The surface this antibody Fv covers on the bacterial ribosomal silencing factor RsfS is largely hydrophobic: a helical stretch rich in tyrosine and leucine, with neighbouring strands and loops and a scattering of charged side chains. Every structure and binding effect described here is inferred by computation, not observed.

The target sequence is: MTISSKTREITQVAAHAIIEKIGTDLIAIDLSDQLVLSEVFLIATGQNSAQVDSIADEVERKLQAIGEKPARREKGAEWILLDYSDLVVHIQSVELRKYYMLDRLWNDCPTIELDAVKEAALNGR

The starting design is: VH: QITLKESGPTLVKPTQTLTLTCTFSGFSLDTDGMAVSWIRQPPGKALEWLASILSSDYKYYNPSLKSRLTVTKDTSKNQVVLTMTNMDPVDTATYYCARIENGQIDYWGQGTLVTVSS VL: DIQMTQSPSSLSTSVGDRVTITCRASYDVFLRLAWYQQKPGKAPKLLIYDARKLQSGVASRFSGSGSGTDFTFTISSLQPEDVATYFCQQNFIFPVTFGQGTKLEIK

A model of the two together, with the target as the first chain:
């Protein structure tokens, strides 16, 4: 199975929002061959709960600008999950990232190249 | 071989503070992704997570009990300590410490029954 | 908090039978679901992690399946030593939460 073009587009928009808010350790995992409901799981790190909130707010703002609203938003202490059905965005503090290591849950899955990460690297970011 | 063992008092009076020590071997709490958790089980009831302490010294507490719990570690002694204030008879339970690797509890101590009774 | 609901609460069946226990999460936990076995007076033992992965040293008759909110634990052919309480646990988000358990007995 392959990721839809819509899911690829909203994944790139979300990643761009995360980079603009200085999110780190972005990884987009292609789940299209798994027995799960979503096609992409996008994980990013914020330095603290305030930055986690700021990143999530910008993701929502940019996706709303292209007509996408989350089906569900969940918040805990130092993490936020934005559920856009085929795309799930999970923003974690540094500490939770180290604790859960969720990206390793799907070590055998392909990753999606993120344009915003490449652009940031080229610009000396 | 990974092992964990709980030690501390088995009988506590209401209002007293409980202090339990987890002594472990076979792993280091200095490695990223490692944590130790405290979990309790009242007789005949479901397991309840109390607290976790990460290799980074960051701490998470069950929100319903947060004001009563403190967890600390001494990595050089391979120990984690739980303190629970203002004990009540409803806190009677078997208390376990457990290793967490990458968010997953994989090894449990034998548990210690703590009875809270006047 | 994510609530974990197991079914059935108890089960009595015969040696050699296939046993199925279900666990439902109140919120999507993806694959972050574990199954434990607890014998009377003993600490829990991890059997299945990440919904379907068998822990090292665990018999192959145990398996797990599912994702999201609905999970299944299976014993393909029940053995006498499998008499225990089985429970699920989500480790996707804090607070970590457990199912109430399923007591398994042999007829």
């Amino acid at each position: 199975m392959t990721i839809s073009s819509k899911t690829r587009e909203i994944t790139q928009v979300a990643a761009h929002a995360i980079i603009e808010k200085i999110g780190t350790d972005l990884i987009a995992i292609d789940l299209s061959d798994q027995l799960v409901l979503s096609e992409v799981f996008l994980i990013a790190t914020g330095q603290n709960s305030a930055q986690v909130d700021s990143i999530a707010d910008e993701v929502e703002r940019k996706l709303q600008a292209i007509g996408e609203k989350p089906a569900r938003r969940e918040k805990g202490a130092e993490w936020i999950l934005l559920d856009y059905s085929d795309l799930v965005v999970h923003i974690q503090s540094v500490e939770l990232r180290k604790y859960y290591m969720l990206d390793r849950l799907w070590n055998d899955c392909p990753t999606i190249e993120l344009d915003a990460v490449k652009e940031a690297a080229l610009n000396g970011r | 071989q990974i092992t964990l063992k709980e030690s501390g008092p088995t009988l506590v009076k209401p209002t007293q503070t409980l202090t339990l020590t987890c002594t472990f071997s076979g792993f280091s709490l200095d490695t990223d992704g490692m944590a130790v958790s405290w979990i309790r089980q009242p007789p005949g009831k479901a397991l309840e997570w109390l607290a976790s302490i990460l290799s980074s010294d960051y701490k998470y507490y069950n929100p319903s009990l947060k004001s009563r719990l403190t967890v600390t570690k001494d990595t050089s002694k391979n120990q984690v300590v739980l303190t629970m204030t203002n004990m009540d008879p409803v806190d009677t339970a078997t208390y376990y410490c457990a290793r967490i690797e990458n968010g997953q509890i994989d090894y449990w101590g034998q548990g210690t029954l703590v009875t809270v009774s006047s | 908090d994510i609530q974990m609901t197991q079914s059935p609460s108890s089960l009595s069946t015969s040696v050699g039978d296939r046993v199925t226990i279900t666990c439902r999460a109140s919120y999507d936990v993806f694959l972050r679901l574990a199954w434990y076995q607890q014998k009377p007076g003993k600490a829990p033992k991890l059997l299945i992690y990440d919904a379907r992965k068998l822990q090292s040293g665990v018999a192959s008759r145990f398996s797990g399946s599912g994702s999201g909110t609905d999970f299944t634990f299976t014993i393909s052919s029940l053995q006498p030593e499998d008499v225990a309480t089985y429970f699920c646990q989500q480790n996707f988000i804090f607070p970590v939460t457990f199912g109430q358990g399923t007591k398994l007995e042999i007829k």

Binder residues carry the label VH or VL, and numbering runs sequentially along each chain.

Problem: Is predicted binding better after changing VL phenylalanine 94 to tyrosine, or not?

Solution: Not. It's worse. In CDR-L3, VL Phe94 rests against target Leu96, Tyr99 and Tyr100, and its backbone hydrogen-bonds to Tyr100. Tyrosine adds only a hydroxyl, which may be hard to accommodate there, but the mutant has no reliable pose to inspect.

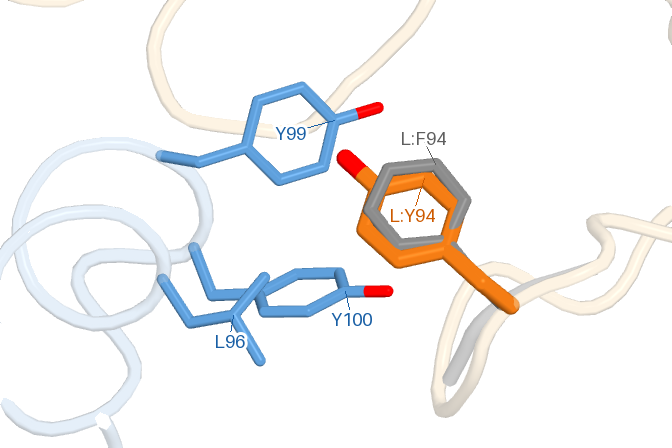
VL phenylalanine 94 to tyrosine is overlaid on the earlier pose, with the old side chain gray, the new one orange, and target Leu96, Tyr99 and Tyr100 blue. Only one of the repeated predictions is pictured each time, with dashes for its possible hydrogen bonds; the description keeps to bonds found in a majority of the models.

Problem: Is the mutant taking VL lysine 53 to isoleucine predicted to be the better binder?

Solution: No, it is predicted comparable. Neither side chain at this CDR-L2 position keeps steady contact with the target, which probably explains why losing the charge matters little. Contacts come and go elsewhere, and the substitution is not kept.

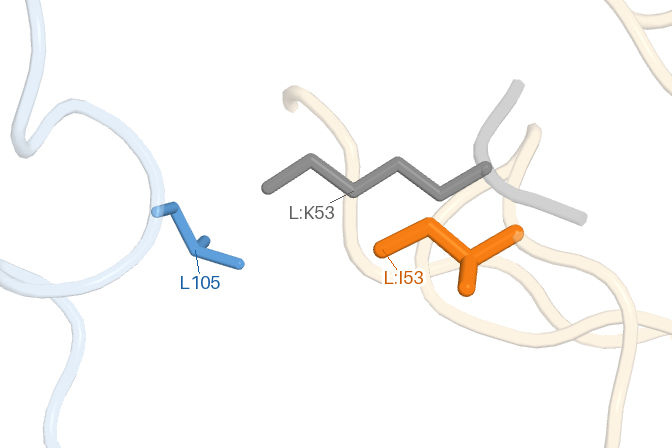
VL lysine 53 to isoleucine is shown with target Leu105.

Problem: Does changing VL phenylalanine 92 to lysine compromise recognition of the target?

Solution: Yes, predicted recognition is compromised. VL Phe92, in CDR-L3, sits against target Phe41, Leu81 and Leu102. The mutant cannot be placed with confidence, but putting a charge among these nonpolar side chains is probably costly.

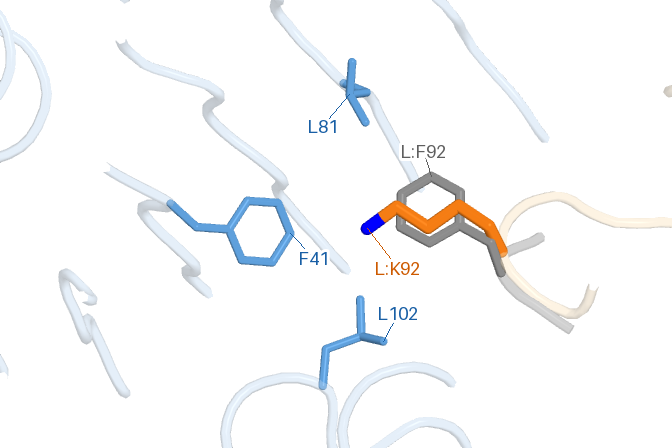
VL phenylalanine 92 to lysine is overlaid on the earlier pose beside target Phe41, Leu81 and Leu102.

Problem: Up, down or flat: predicted binding after changing VH alanine 35 to leucine?

Solution: Down. The methyl group of VH Ala35, in CDR-H1, touches target Tyr99. Leucine may be too bulky for that space, though its pose is too uncertain to show a clash.

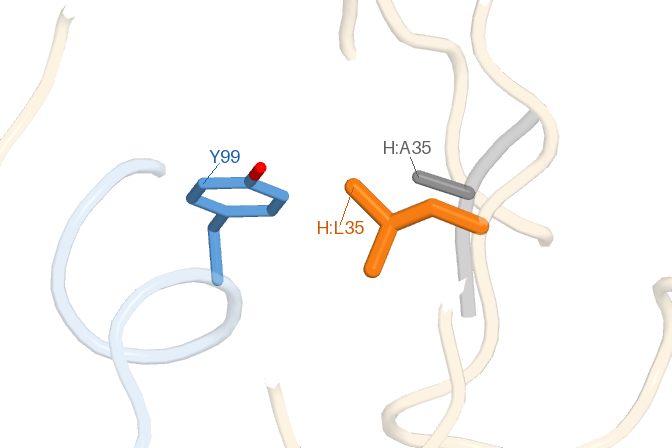
VH alanine 35 to leucine is shown with target Tyr99.

Problem: Is modelled binding better after changing VL isoleucine 93 to leucine, or not?

Solution: Not better; about the same. Both isomers lie against target Trp79 from CDR-L3, suggesting that either shape serves, although VL Tyr27 loses touch with target Glu74. The starting design remains the best design so far.

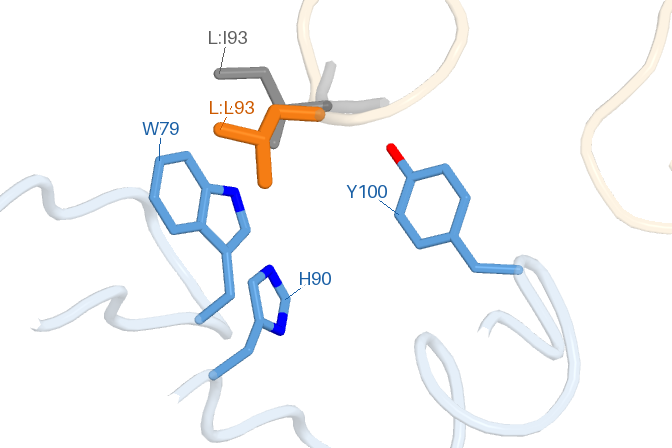
VL isoleucine 93 to leucine is shown with target Trp79, His90 and Tyr100.

Problem: Does changing VH asparagine 102 to histidine give the better predicted binder?

Solution: Yes, it is predicted better. This CDR-H3 position keeps its contact with target Met101 and adds hydrogen bonds to the backbone of target Lys98 and Tyr99. These apparently outweigh the loss of hydrogen bonds from VH Tyr58 to target Glu78 and VH Gly103 to target Tyr99, and of the contact between VL Phe94 and target Leu96. VH His102 is carried forward.

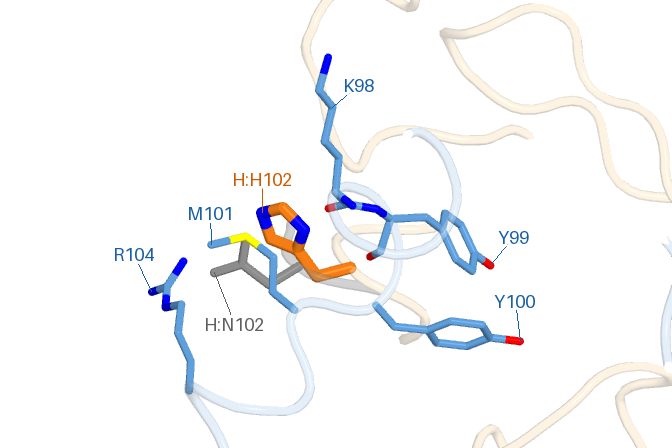
VH asparagine 102 to histidine is shown with target Lys98, Tyr99 and Met101.

Problem: Does changing VH isoleucine 100 to tyrosine compromise recognition?

Solution: Yes, predicted recognition suffers badly. VH Ile100, in CDR-H3, meets target Tyr99, as do VH Ala35 and VH Leu54. A large ring could overcrowd this cluster, but no dependable pose emerges to confirm it.

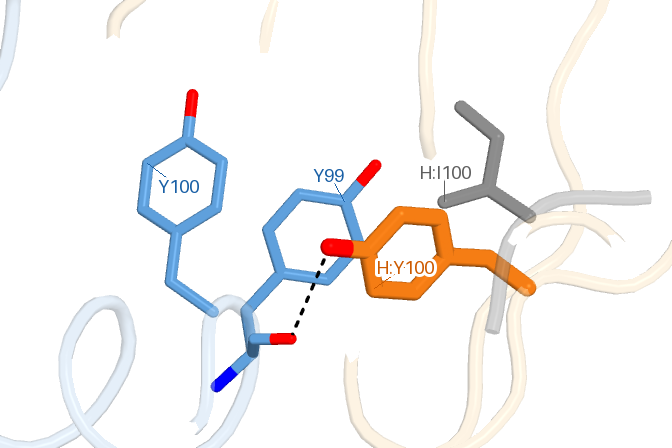
VH isoleucine 100 to tyrosine is shown with target Tyr99 and Tyr100.

Problem: Up, down or flat: computed binding after changing VL phenylalanine 94 to tyrosine, now alongside VH His102?

Solution: Far down. Phenylalanine still lies against target Tyr99 and Tyr100 in the best design so far, whereas the mutant's placement is uncertain. The extra hydroxyl again seems a poor fit.

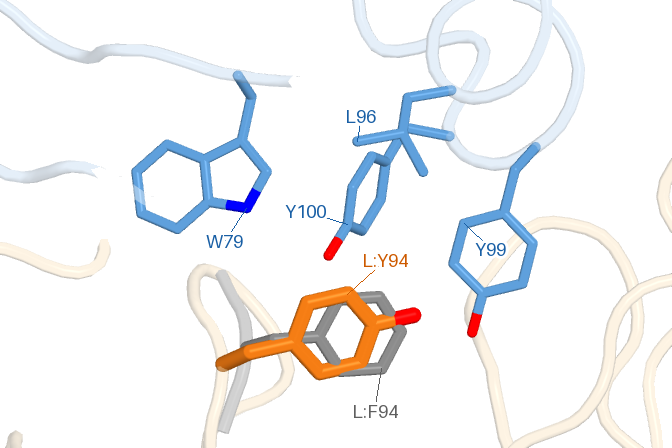
VL phenylalanine 94 to tyrosine is overlaid on the earlier pose beside target Trp79, Leu96, Tyr99 and Tyr100.

Problem: With VH His102 present, is predicted binding better after changing VL isoleucine 93 to leucine, or not?

Solution: Not better; essentially unchanged. Contact with target Trp79 persists, and the backbone hydrogen bond between VH Gly103 and target Tyr99 returns without clear benefit. Isoleucine stays.

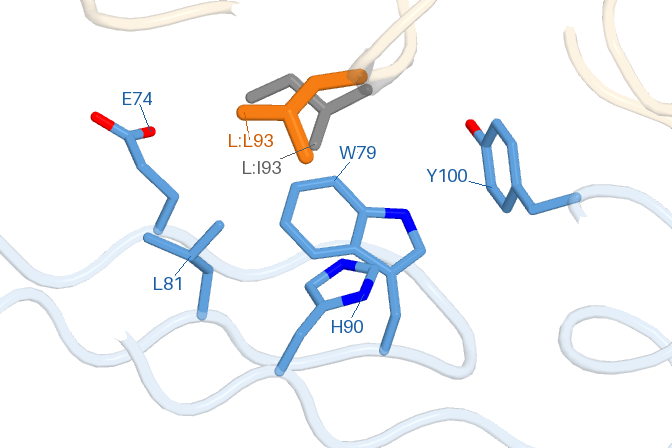
VL isoleucine 93 to leucine is shown with target Glu74, Trp79, Leu81, His90 and Tyr100.

Problem: Is the mutant taking VL arginine 32 to tyrosine predicted to be the better binder?

Solution: Yes, predicted better. In CDR-L1, arginine leans on target Leu102 and Leu105. Tyrosine keeps both contacts and hydrogen-bonds to target Trp106 and the Leu102 backbone, so both its ring and its hydroxyl seem well matched. VL Asp50 also gains a salt bridge with target Arg104. VL Tyr32 joins the best design so far.

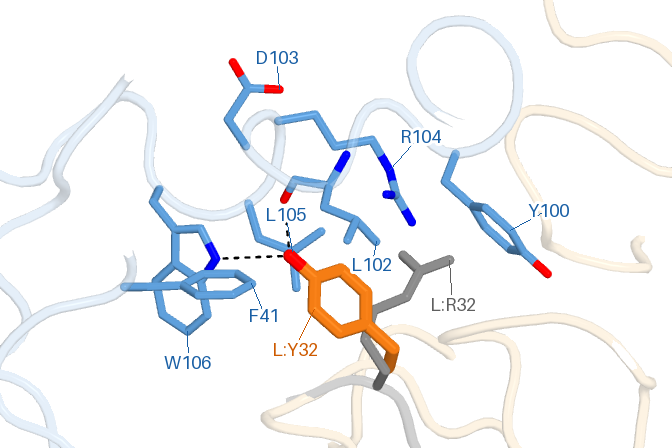
VL arginine 32 to tyrosine is shown with target Leu102, Arg104, Leu105 and Trp106.

Problem: Does changing VL phenylalanine 92 to histidine compromise recognition?

Solution: Yes, modelled recognition is severely compromised. Phenylalanine here contacts target Phe41, Leu81, His90 and Leu102, while the mutant yields no trustworthy pose. Together with the lysine result, this suggests that the patch needs a hydrophobic partner and that a smaller, polar ring is not enough.

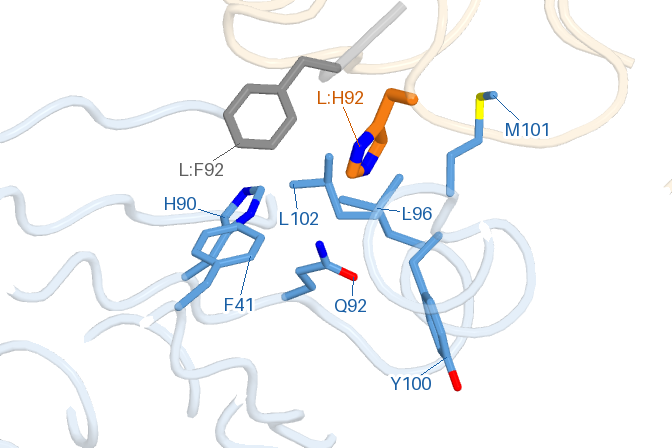
VL phenylalanine 92 to histidine is shown with target Phe41, His90 and Leu102.

Problem: Up, down or flat: expected binding after changing VL phenylalanine 30 to arginine?

Solution: Sharply down. VL Phe30, in CDR-L1, nestles among target Leu31, Phe41, Val88 and Trp106. The mutant adopts a different pose, where arginine forms salt bridges with target Asp57 and Glu60 but lies against the like charge of target Arg73. The new salt bridges apparently cannot replace the hydrophobic cluster.

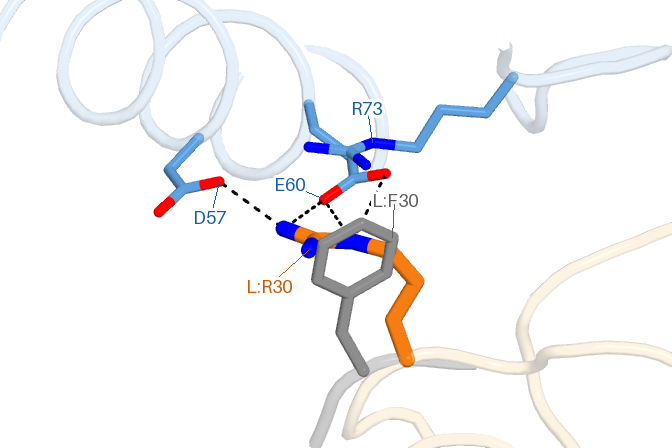
VL phenylalanine 30 to arginine is shown with target Asp57, Glu60 and Arg73, the old binder overlaid on the new pose.

Problem: With VL Tyr32 also in place, is predicted binding better after changing VL phenylalanine 94 to tyrosine, or not?

Solution: Not. It's far worse. Tyrosine hydrogen-bonds to target Tyr99 and still touches target Tyr100, but gives up the packing against target Leu96 and Tyr99 and the backbone hydrogen bond to Tyr100. VH His102 also loses its bond to the target Tyr99 backbone. Satisfying the hydroxyl seems to cost more than it returns.

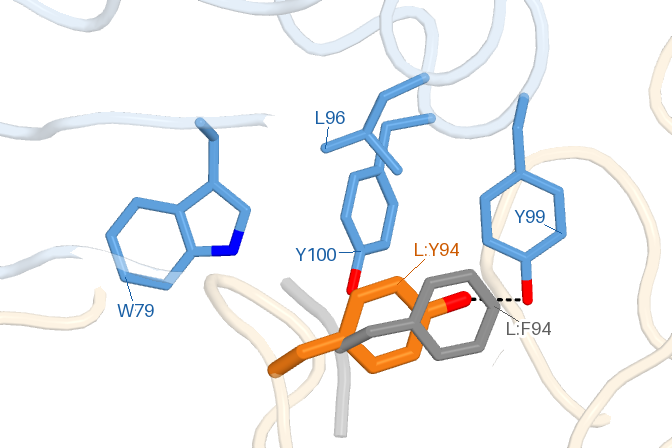
VL phenylalanine 94 to tyrosine is shown with target Trp79, Leu96, Tyr99 and Tyr100.

Problem: Does changing VL isoleucine 93 to valine give the better predicted binder?

Solution: Yes, predicted far better. Valine retains the contact with target Trp79, and its backbone gains a hydrogen bond to target Tyr100. Being a carbon smaller than isoleucine or leucine may let it seat the loop more snugly, though the contacts only partly explain so large a gain. VL Val93 is carried forward.

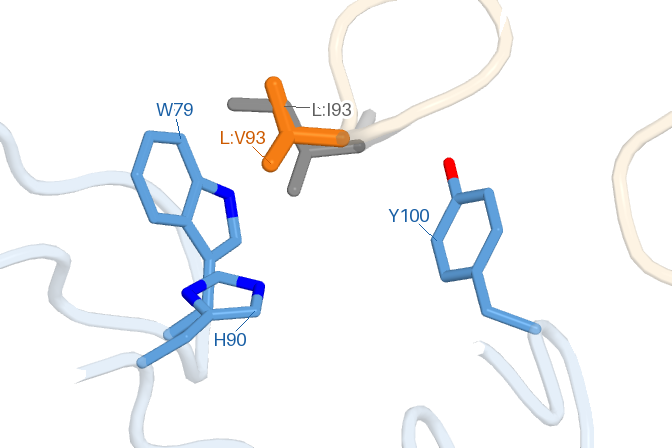
VL isoleucine 93 to valine is shown with target Trp79, His90 and Tyr100.

Problem: Does returning VH histidine 102 to asparagine compromise recognition?

Solution: Yes, predicted recognition is far poorer. Histidine now touches target Met101 and Arg104 and hydrogen-bonds to the target Tyr99 backbone; asparagine keeps only the Met101 contact. VH Gly103 regains its backbone bond to target Tyr99, while VL Ser67 parts from target Val36. The longer reach of histidine appears to matter, and it stays.

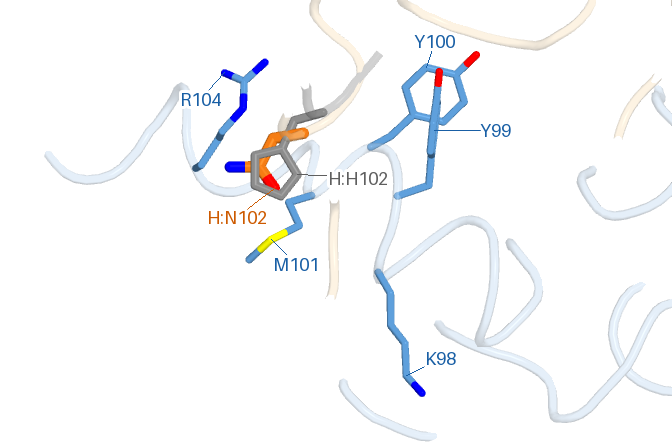
VH histidine 102 to asparagine is shown with target Tyr99, Met101 and Arg104.

Problem: Up, down or flat: computed binding after changing VH glycine 33 to serine?

Solution: Far down. Glycine in CDR-H1 only grazes target Lys98 and Tyr99, and serine brushes these and Met101, so direct contacts explain little. However, VH His102 loses its hydrogen bond to the target Tyr99 backbone, suggesting that even a small side chain here disturbs the neighbouring loop.

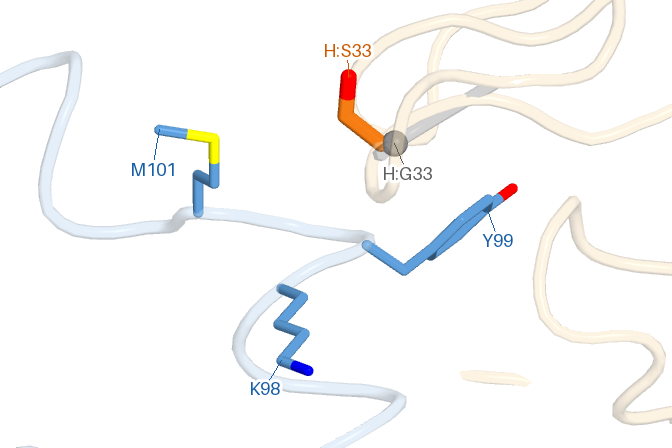
VH glycine 33 to serine is shown with target Lys98, Tyr99 and Met101.

Problem: Is modelled binding better after changing VL leucine 31 to valine, or not?

Solution: Not. It's much worse. This CDR-L1 position trades target Trp106 for Leu105, and the pose shifts. VL Phe30 also loses Trp106, and hydrogen bonds from VH Tyr60 to target Glu78 and VH His102 to target Tyr99 disappear. Leucine's extra length may help hold the whole Fv in register.

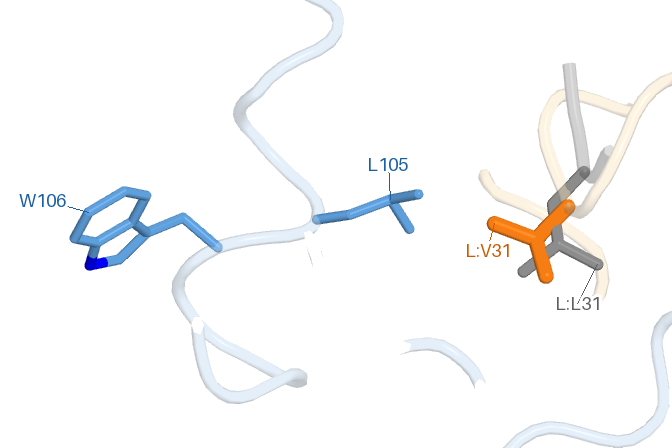
VL leucine 31 to valine is shown with target Leu105 and Trp106.

The best design overall combines VH asparagine 102 to histidine, VL arginine 32 to tyrosine and VL isoleucine 93 to valine. It is predicted to bind far better than the start, with a confidently modelled interface.

Its sequence is: VH: QITLKESGPTLVKPTQTLTLTCTFSGFSLDTDGMAVSWIRQPPGKALEWLASILSSDYKYYNPSLKSRLTVTKDTSKNQVVLTMTNMDPVDTATYYCARIEHGQIDYWGQGTLVTVSS VL: DIQMTQSPSSLSTSVGDRVTITCRASYDVFLYLAWYQQKPGKAPKLLIYDARKLQSGVASRFSGSGSGTDFTFTISSLQPEDVATYFCQQNFVFPVTFGQGTKLEIK

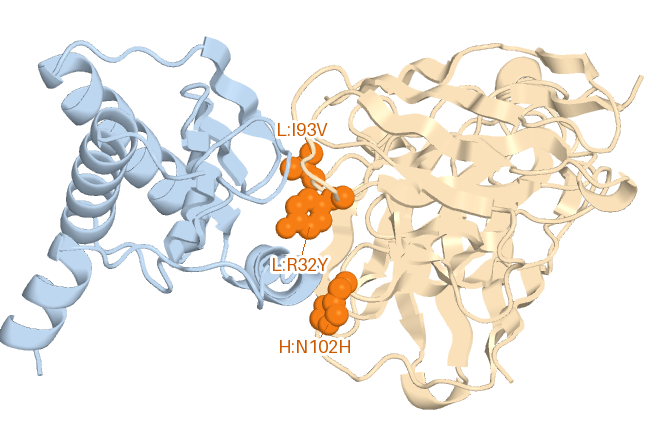
The final complex shows the target in pale blue and the binder in pale orange, with side chains that differ from the start as orange spheres.

On this surface, the predictions favor hydrophobic packing from phenylalanines at VL 30, 92 and 94, with VL Leu31 reaching target Trp106 and a compact valine at VL 93 beside target Trp79. They favor polar rings where these add hydrogen bonds to the target backbone while keeping their packing, as VL Tyr32 and VH His102 do.

They disfavor extra bulk around target Tyr99, where VH Gly33, Ala35 and Ile100 each outrank the larger replacement tried. They also argue against positive charge at VL 30 or 92, a polar ring at VL 92, a hydroxyl at VL 94, and shortening VL Leu31 to valine.